# Shaping a minibinder against a sporulation protein

The starting design is a 67-residue minibinder that lays two helices across strands and loops of a Eubacteriales sporulation protein, possibly a single domain of it. All structures and changes in binding described here are predicted, not measured.

Target sequence: MQLPFNHNSLYDVPDVTPDIKKSSSKITIHDNHIIYIENYKCIISCSDTRILVKTKKNTISINGICLKIEYYCPEELKISGNILYINYE

Starting binder: NIMEEIVKKAIETLQETILEILKIIFKIANETGKVSKEFYENLEKLQDGYMDSFRSLKRMLREVQQQ

In silico complex, binder last:
Amino acid sequence: MQLPFNHNSLYDVPDVTPDIKKSSSKITIHDNHIIYIENYKCIISCSDTRILVKTKKNTISINGICLKIEYYCPEELKISGNILYINYE
Amino acid sequence: NIMEEIVKKAIETLQETILEILKIIFKIANETGKVSKEFYENLEKLQDGYMDSFRSLKRMLREVQQQ
């Protein structure tokens, strides 16, 4: 039960077409607690303090404390925790 | 309705499973510190496969909801 799973968001999130994967990645930040990343390719690395996400153009580094992946689906990736800074690599 | 619930459960299970698999893989990669290029290529392919399965289940859900 410790998996970061949002049961309703998996069903109710719109099923986006492949066209979104051709556009720029979009990062949405809510305060310093939640990040949503859209139009990403995959996760390269994941730890409590750092999550690396590959996109078409670059790698997004999310750095913080107590980071976890809440859910991981084609439309979006949701990460929670205490976010300190974000780098493009 | 029953089919809709079955497909929703399959989506939940798939999501839970991929997150657990990735958690294990990244723990091992972090502990070893050096992992081959082939390992990372297969990890990316694994995630691509998950994405395809997720999309297929979402398509099935949409079809069940229509009929």

On binder helix 1, Gln15, Ile18 and Leu22 gather around target Tyr72, while Phe26 lies along the target strand from Ile43 to Cys46. On helix 2, Gln47 and Tyr50 hydrogen-bond to the target backbone, and Met51, Phe54 and Arg55 surround target Pro74. Each candidate is made from the best design so far, and every swap is in the binder.

## Around target Tyr72 and Pro74

Q: What does Leu19Phe do on helix 1?

A: It is predicted to impair binding and is dropped. Leucine rests on target Ile69, and phenylalanine touches both that residue and target Tyr72. The contacts do not explain the setback.

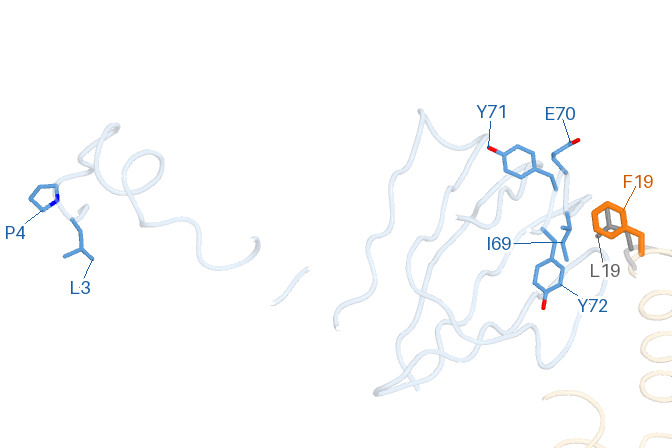
Leu19Phe near target Ile69 and Tyr72, with the old side chain gray, the new one orange and target residues blue. The close-ups each come from a single predicted structure, whose polar contacts are dashed; the description keeps to bonds found in a majority of the models.

Q: How does Gln47Phe fare on helix 2?

A: This candidate is a far poorer predicted binder and is discarded. Glutamine fits against target Cys42, Ile43 and Tyr72, hydrogen-bonding to Tyr72 and the Ile43 backbone. A phenyl ring cannot make those bonds, which may be why no reliable binding position emerges.

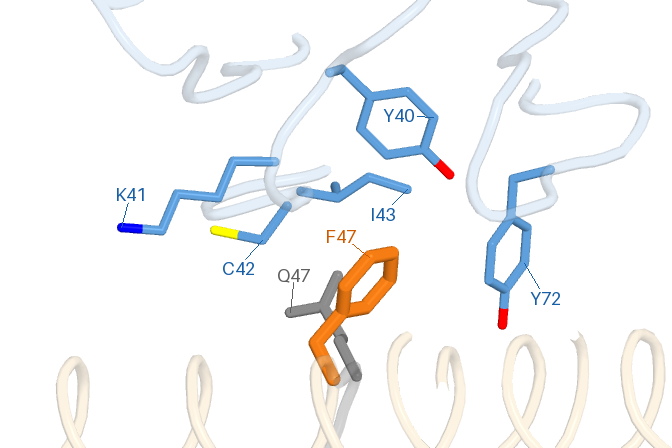
Gln47Phe beside target Cys42, Ile43 and Tyr72.

Q: What about Met51Trp, one turn further along?

A: The modelled interface deteriorates, so methionine stays. Tryptophan reaches target Lys41 and hydrogen-bonds to target Tyr72, but gives up target Cys73. Binder Gln15 also loses target Tyr71, and binder Arg55 loses target Pro74, suggesting that the bulky ring unsettles other contacts.

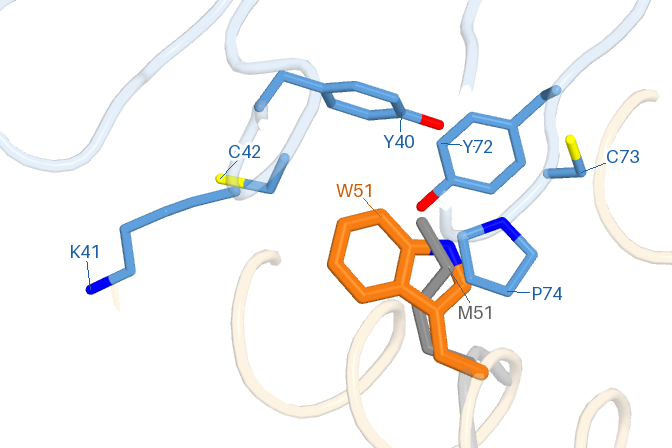
Met51Trp among target Tyr40, Lys41, Tyr72 and Pro74.

Q: What follows from adding a hydroxyl with Phe54Tyr?

A: The swap is expected to enhance affinity and is carried forward. Both rings lie against target Cys73 and Pro74, so the contacts offer no clear reason for the gain.

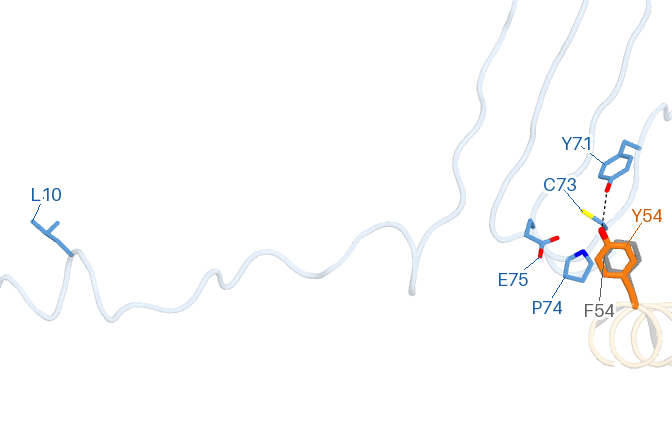
Phe54Tyr with target Cys73, Pro74 and Glu75.

Q: How does the design respond to Gln47Leu?

A: Predicted binding is severely impaired, and glutamine stays. Leucine is similar in size but cannot replace the hydrogen bonds to target Ile43 and Tyr72, and the binder cannot be placed with confidence. The site probably needs the polar amide.

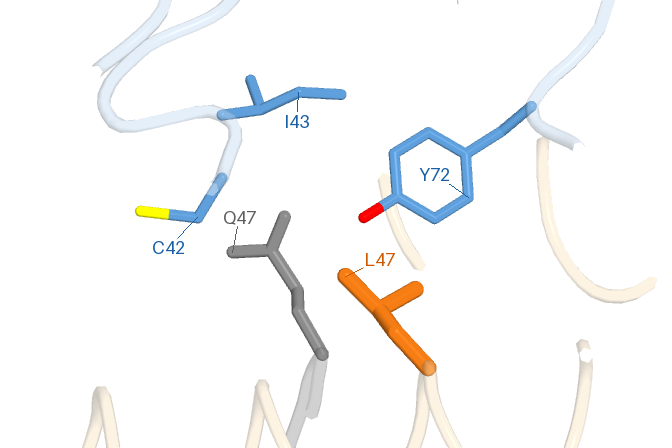
Gln47Leu beside target Cys42, Ile43 and Tyr72.

Q: What does Arg55Tyr bring to helix 2?

A: It gives a better predicted binder, now the best design so far. Tyrosine, like arginine, sits against target Pro74, and aromatic rings often pair well with proline. Elsewhere, binder Tyr50 reaches that proline, binder Tyr54 hydrogen-bonds to target Glu75, and binder Leu19 meets target Tyr72. These gains may outweigh binder Gln15 parting from target Tyr72 and binder Met51 from target Cys73.

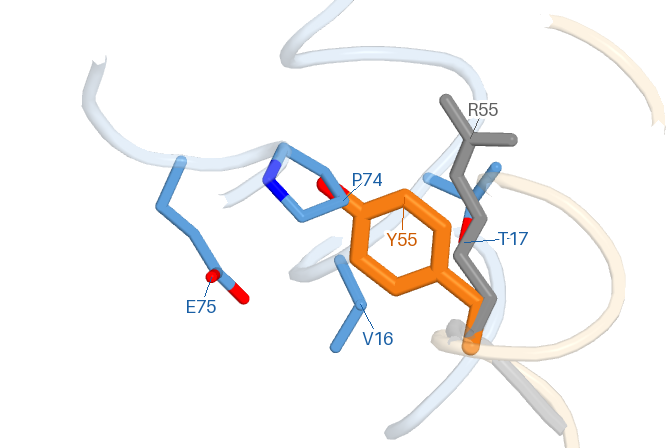
Arg55Tyr near target Pro74 and Glu75, with the old binder overlaid on the new pose.

## The target's strands and the Glu75 loop

Q: What happens when Phe26Ile and Gln47Met come together?

A: The pair is expected to reduce affinity sharply and is not kept. It removes the ring covering target Ile43, Ser45 and Cys46, along with the amide bonded to target Ile43 and Tyr72. No dependable arrangement of the complex results, and this candidate cannot separate the two effects.

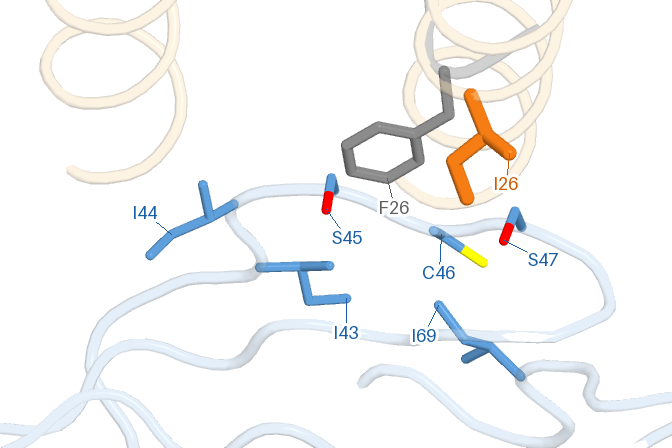
Phe26Ile along target Ile43 to Cys46, with the variant overlaid on the earlier design's pose.

Q: What is the effect of Tyr55Asp?

A: It makes a poorer predicted binder, so tyrosine remains. The ring against target Pro74 gives way to a negative charge near target Glu75, which probably repels it. Binder Tyr50 and Tyr54 also lose packing against this loop, although binder Met51 regains target Cys73.

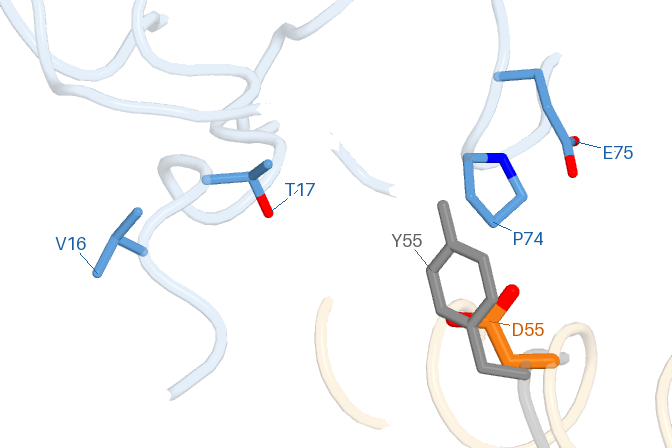
Tyr55Asp near target Pro74 and Glu75.

Q: What comes of shortening a helix 1 side chain with Gln15Asn?

A: Expected affinity is about the same, and the swap is not adopted. Glutamine's hydrogen bond to target Tyr71 disappears, and asparagine only grazes target Tyr71 to Cys73. That bond appears to contribute little.

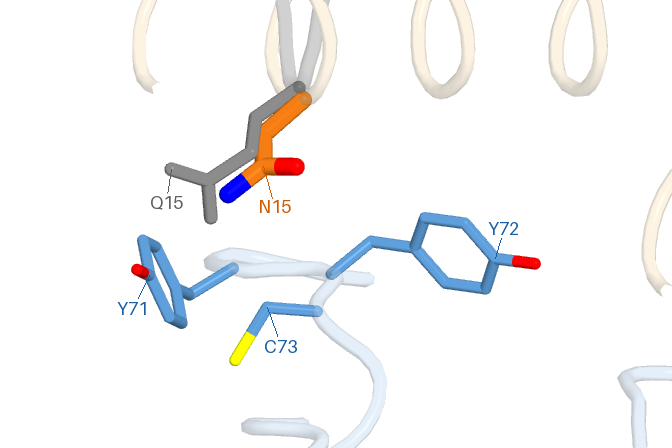
Gln15Asn beside target Tyr71, Tyr72 and Cys73.

Q: And Lys58His, further down helix 2?

A: It is predicted to impair binding, so lysine is retained. Lysine just brushes target Glu75, whereas histidine makes no lasting contact. Losing a positive charge near that acidic residue is a plausible cause.

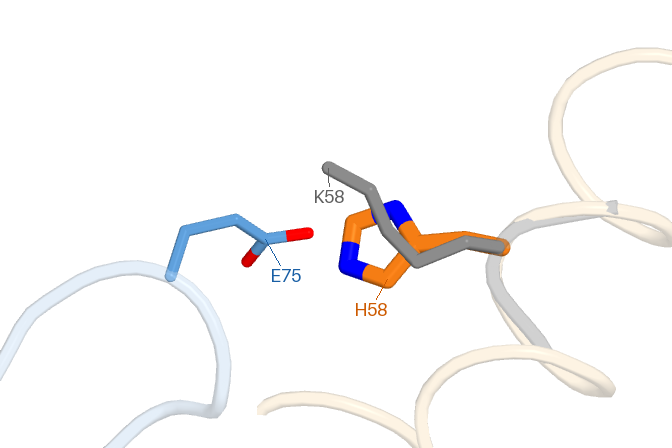
Lys58His with target Glu75.

Q: How does Phe26Ile fare alone?

A: The modelled interface deteriorates greatly, and the swap is rejected. Isoleucine still touches target Ser45 and Cys46 but misses Ile43, and binder Gln47 loses its packing against target Tyr72. Spanning this strand seems to take a broad side chain.

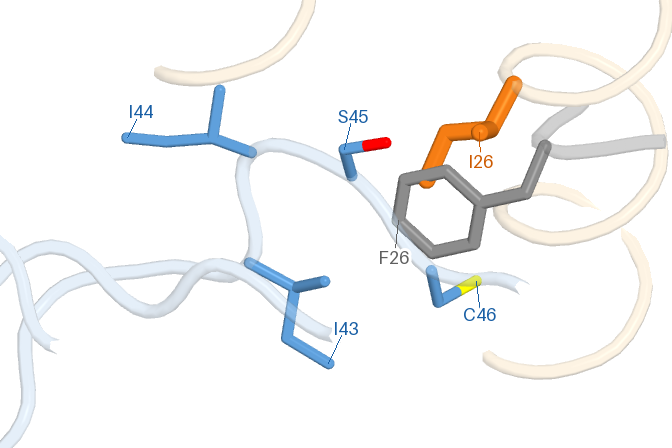
Phe26Ile against target Ile43, Ile44, Ser45 and Cys46.

## Helix 1 along target Ile69 to Cys73

Q: What do Gln15Val and Ile18Met do together?

A: The modelled interface improves, and both are carried forward. Valine trades the hydrogen bond to target Tyr71 for nonpolar contact with target Tyr71 and Cys73, while methionine keeps isoleucine's contact with target Tyr72. Binder Leu22 gains target Ile43, and target Glu75 now touches binder Tyr55 and forms a salt bridge with binder Lys58. Neither swap can be credited separately.

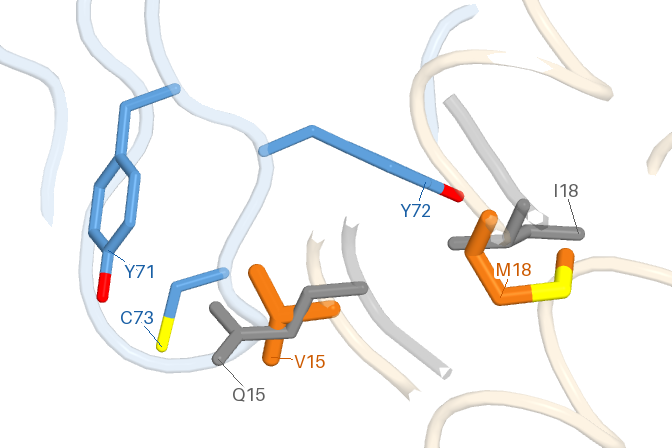
Gln15Val and Ile18Met beside target Tyr71, Tyr72 and Cys73.

Q: Where does Leu19His lead?

A: Predicted binding hardly changes, so leucine stays. Histidine keeps target Ile69 and Tyr72, adds target Glu70 and hydrogen-bonds to the Ile69 backbone. However, binder Met18 loses target Tyr72 and binder Leu22 loses target Ile43, perhaps cancelling the gain.

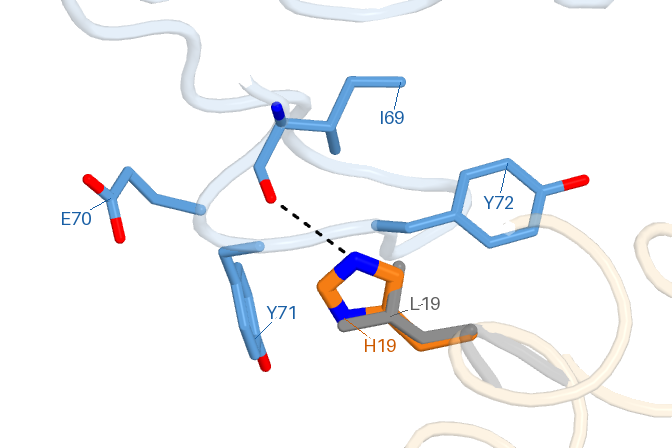
Leu19His near target Ile69, Glu70 and Tyr72, with the old binder superimposed on the new pose.

## The aromatic face of helix 2

Q: What results from Tyr50Ile?

A: The candidate is a much poorer predicted binder and is set aside. Tyrosine lies against target Tyr72 and Pro74 and hydrogen-bonds to the Tyr72 backbone, while isoleucine scarcely reaches Tyr72. The binder shifts, and its Gln47 loses the hydrogen bond to target Tyr72. Binder Tyr50 probably helps position the whole interface.

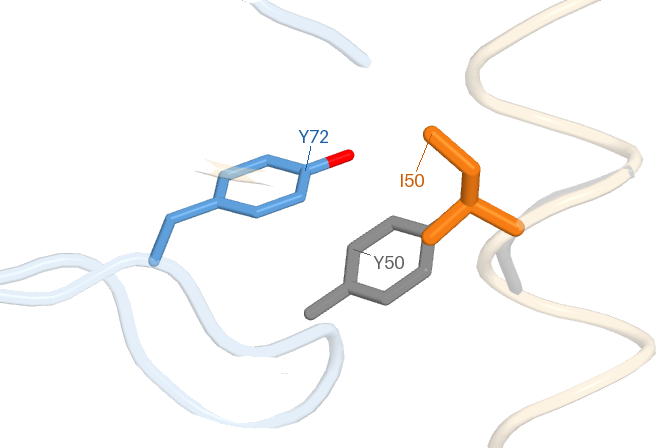
Tyr50Ile beside target Tyr72, with the old binder overlaid on the new pose.

Q: What if Tyr54Phe restores the original residue?

A: The modelled interface fares about the same, and tyrosine is kept. Phenylalanine loses the hydrogen bond to target Glu75 but still covers target Cys73, Pro74 and Glu75. Despite the earlier gain, the hydroxyl seems dispensable in this setting.

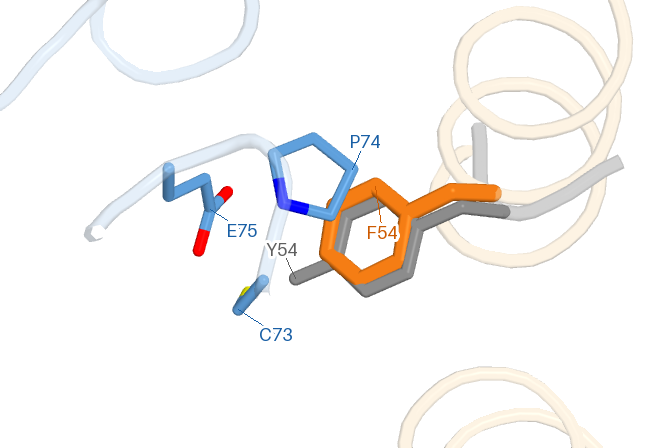
Tyr54Phe with target Cys73, Pro74 and Glu75.

Q: How does Tyr54Met compare?

A: It is expected to reduce affinity and is dropped. Methionine holds target Pro74 but loses Cys73 and Glu75, and binder Val15 and Leu22 also shed contacts. New contacts from helix 1 to target Leu10 and Tyr11 do not compensate. A flat ring appears to suit this loop better than a flexible chain.

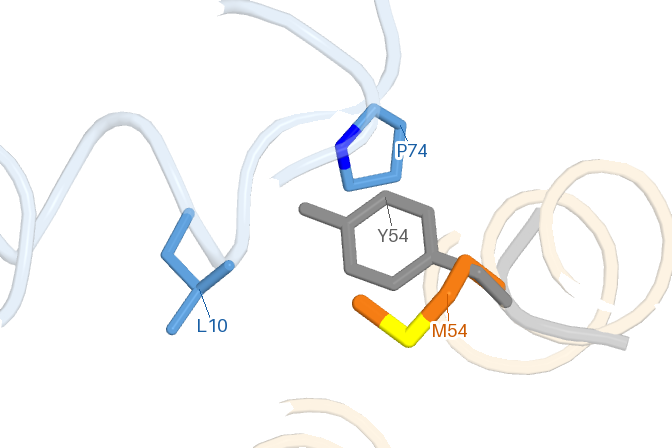
Tyr54Met near target Leu10 and Pro74, with the old binder superimposed on the new pose.

## The aliphatic contacts of both helices

Q: What happens with Leu19Val plus Met51Val?

A: They are predicted to impair binding severely, and neither is kept. Binder position 19 loses target Ile69 but retains Tyr72, while position 51 loses target Tyr40 but retains Pro74. Binder Val15 and Leu22 lose contacts too. Valine's short reach may be responsible, though each swap's share is unknown.

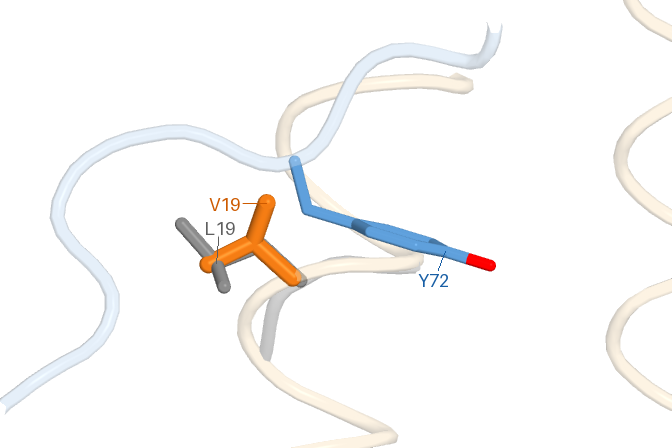
Leu19Val beside target Tyr72, with the old binder overlaid on the new pose.

Q: What does Leu22Val do on helix 1?

A: Expected affinity is essentially unchanged, and leucine remains. Valine keeps target Tyr72 but no longer reaches target Ile43, suggesting that this contact matters little.

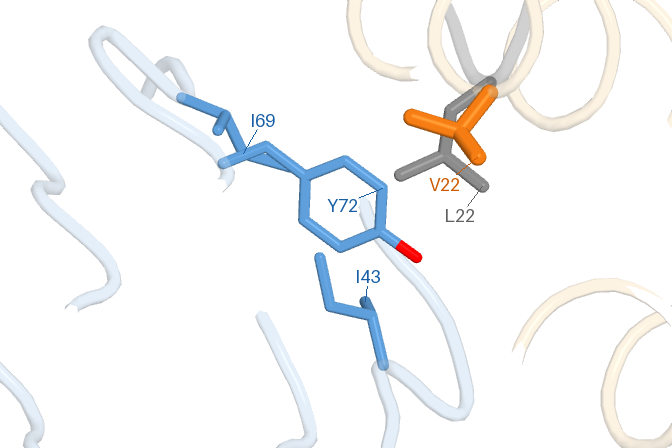
Leu22Val among target Ile43, Ile69 and Tyr72.

## The interface as a whole

The best design overall carries Gln15Val, Ile18Met, Phe54Tyr and Arg55Tyr. It is a far better predicted binder than the starting design, and its interface is modelled with confidence.

Final binder: NIMEEIVKKAIETLVETMLEILKIIFKIANETGKVSKEFYENLEKLQDGYMDSYYSLKRMLREVQQQ

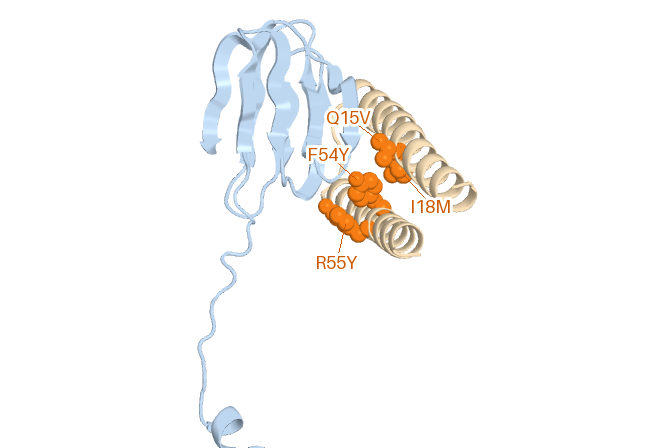
The final complex, with the target pale blue, the binder pale orange and the side chains that differ from the start as orange spheres.

The predictions favor three binder anchors: Phe26 spanning target Ile43 to Cys46, Gln47 hydrogen-bonding to target Ile43 and Tyr72, and Tyr50 bonding to the target Tyr72 backbone. Around target Pro74 and Glu75, they favor methionine at binder position 51, aromatic rings at 54 and 55, and lysine at 58. On helix 1, Val15 and Met18 are favored as a pair, while position 19 tolerates histidine and 22 tolerates valine.

They argue against nonpolar replacements at binder position 47, isoleucine at 26 or 50, a negative charge at 55, and shortening 19 and 51 together. Extra bulk is no sure remedy, since phenylalanine at 19 and tryptophan at 51 each reduce predicted affinity.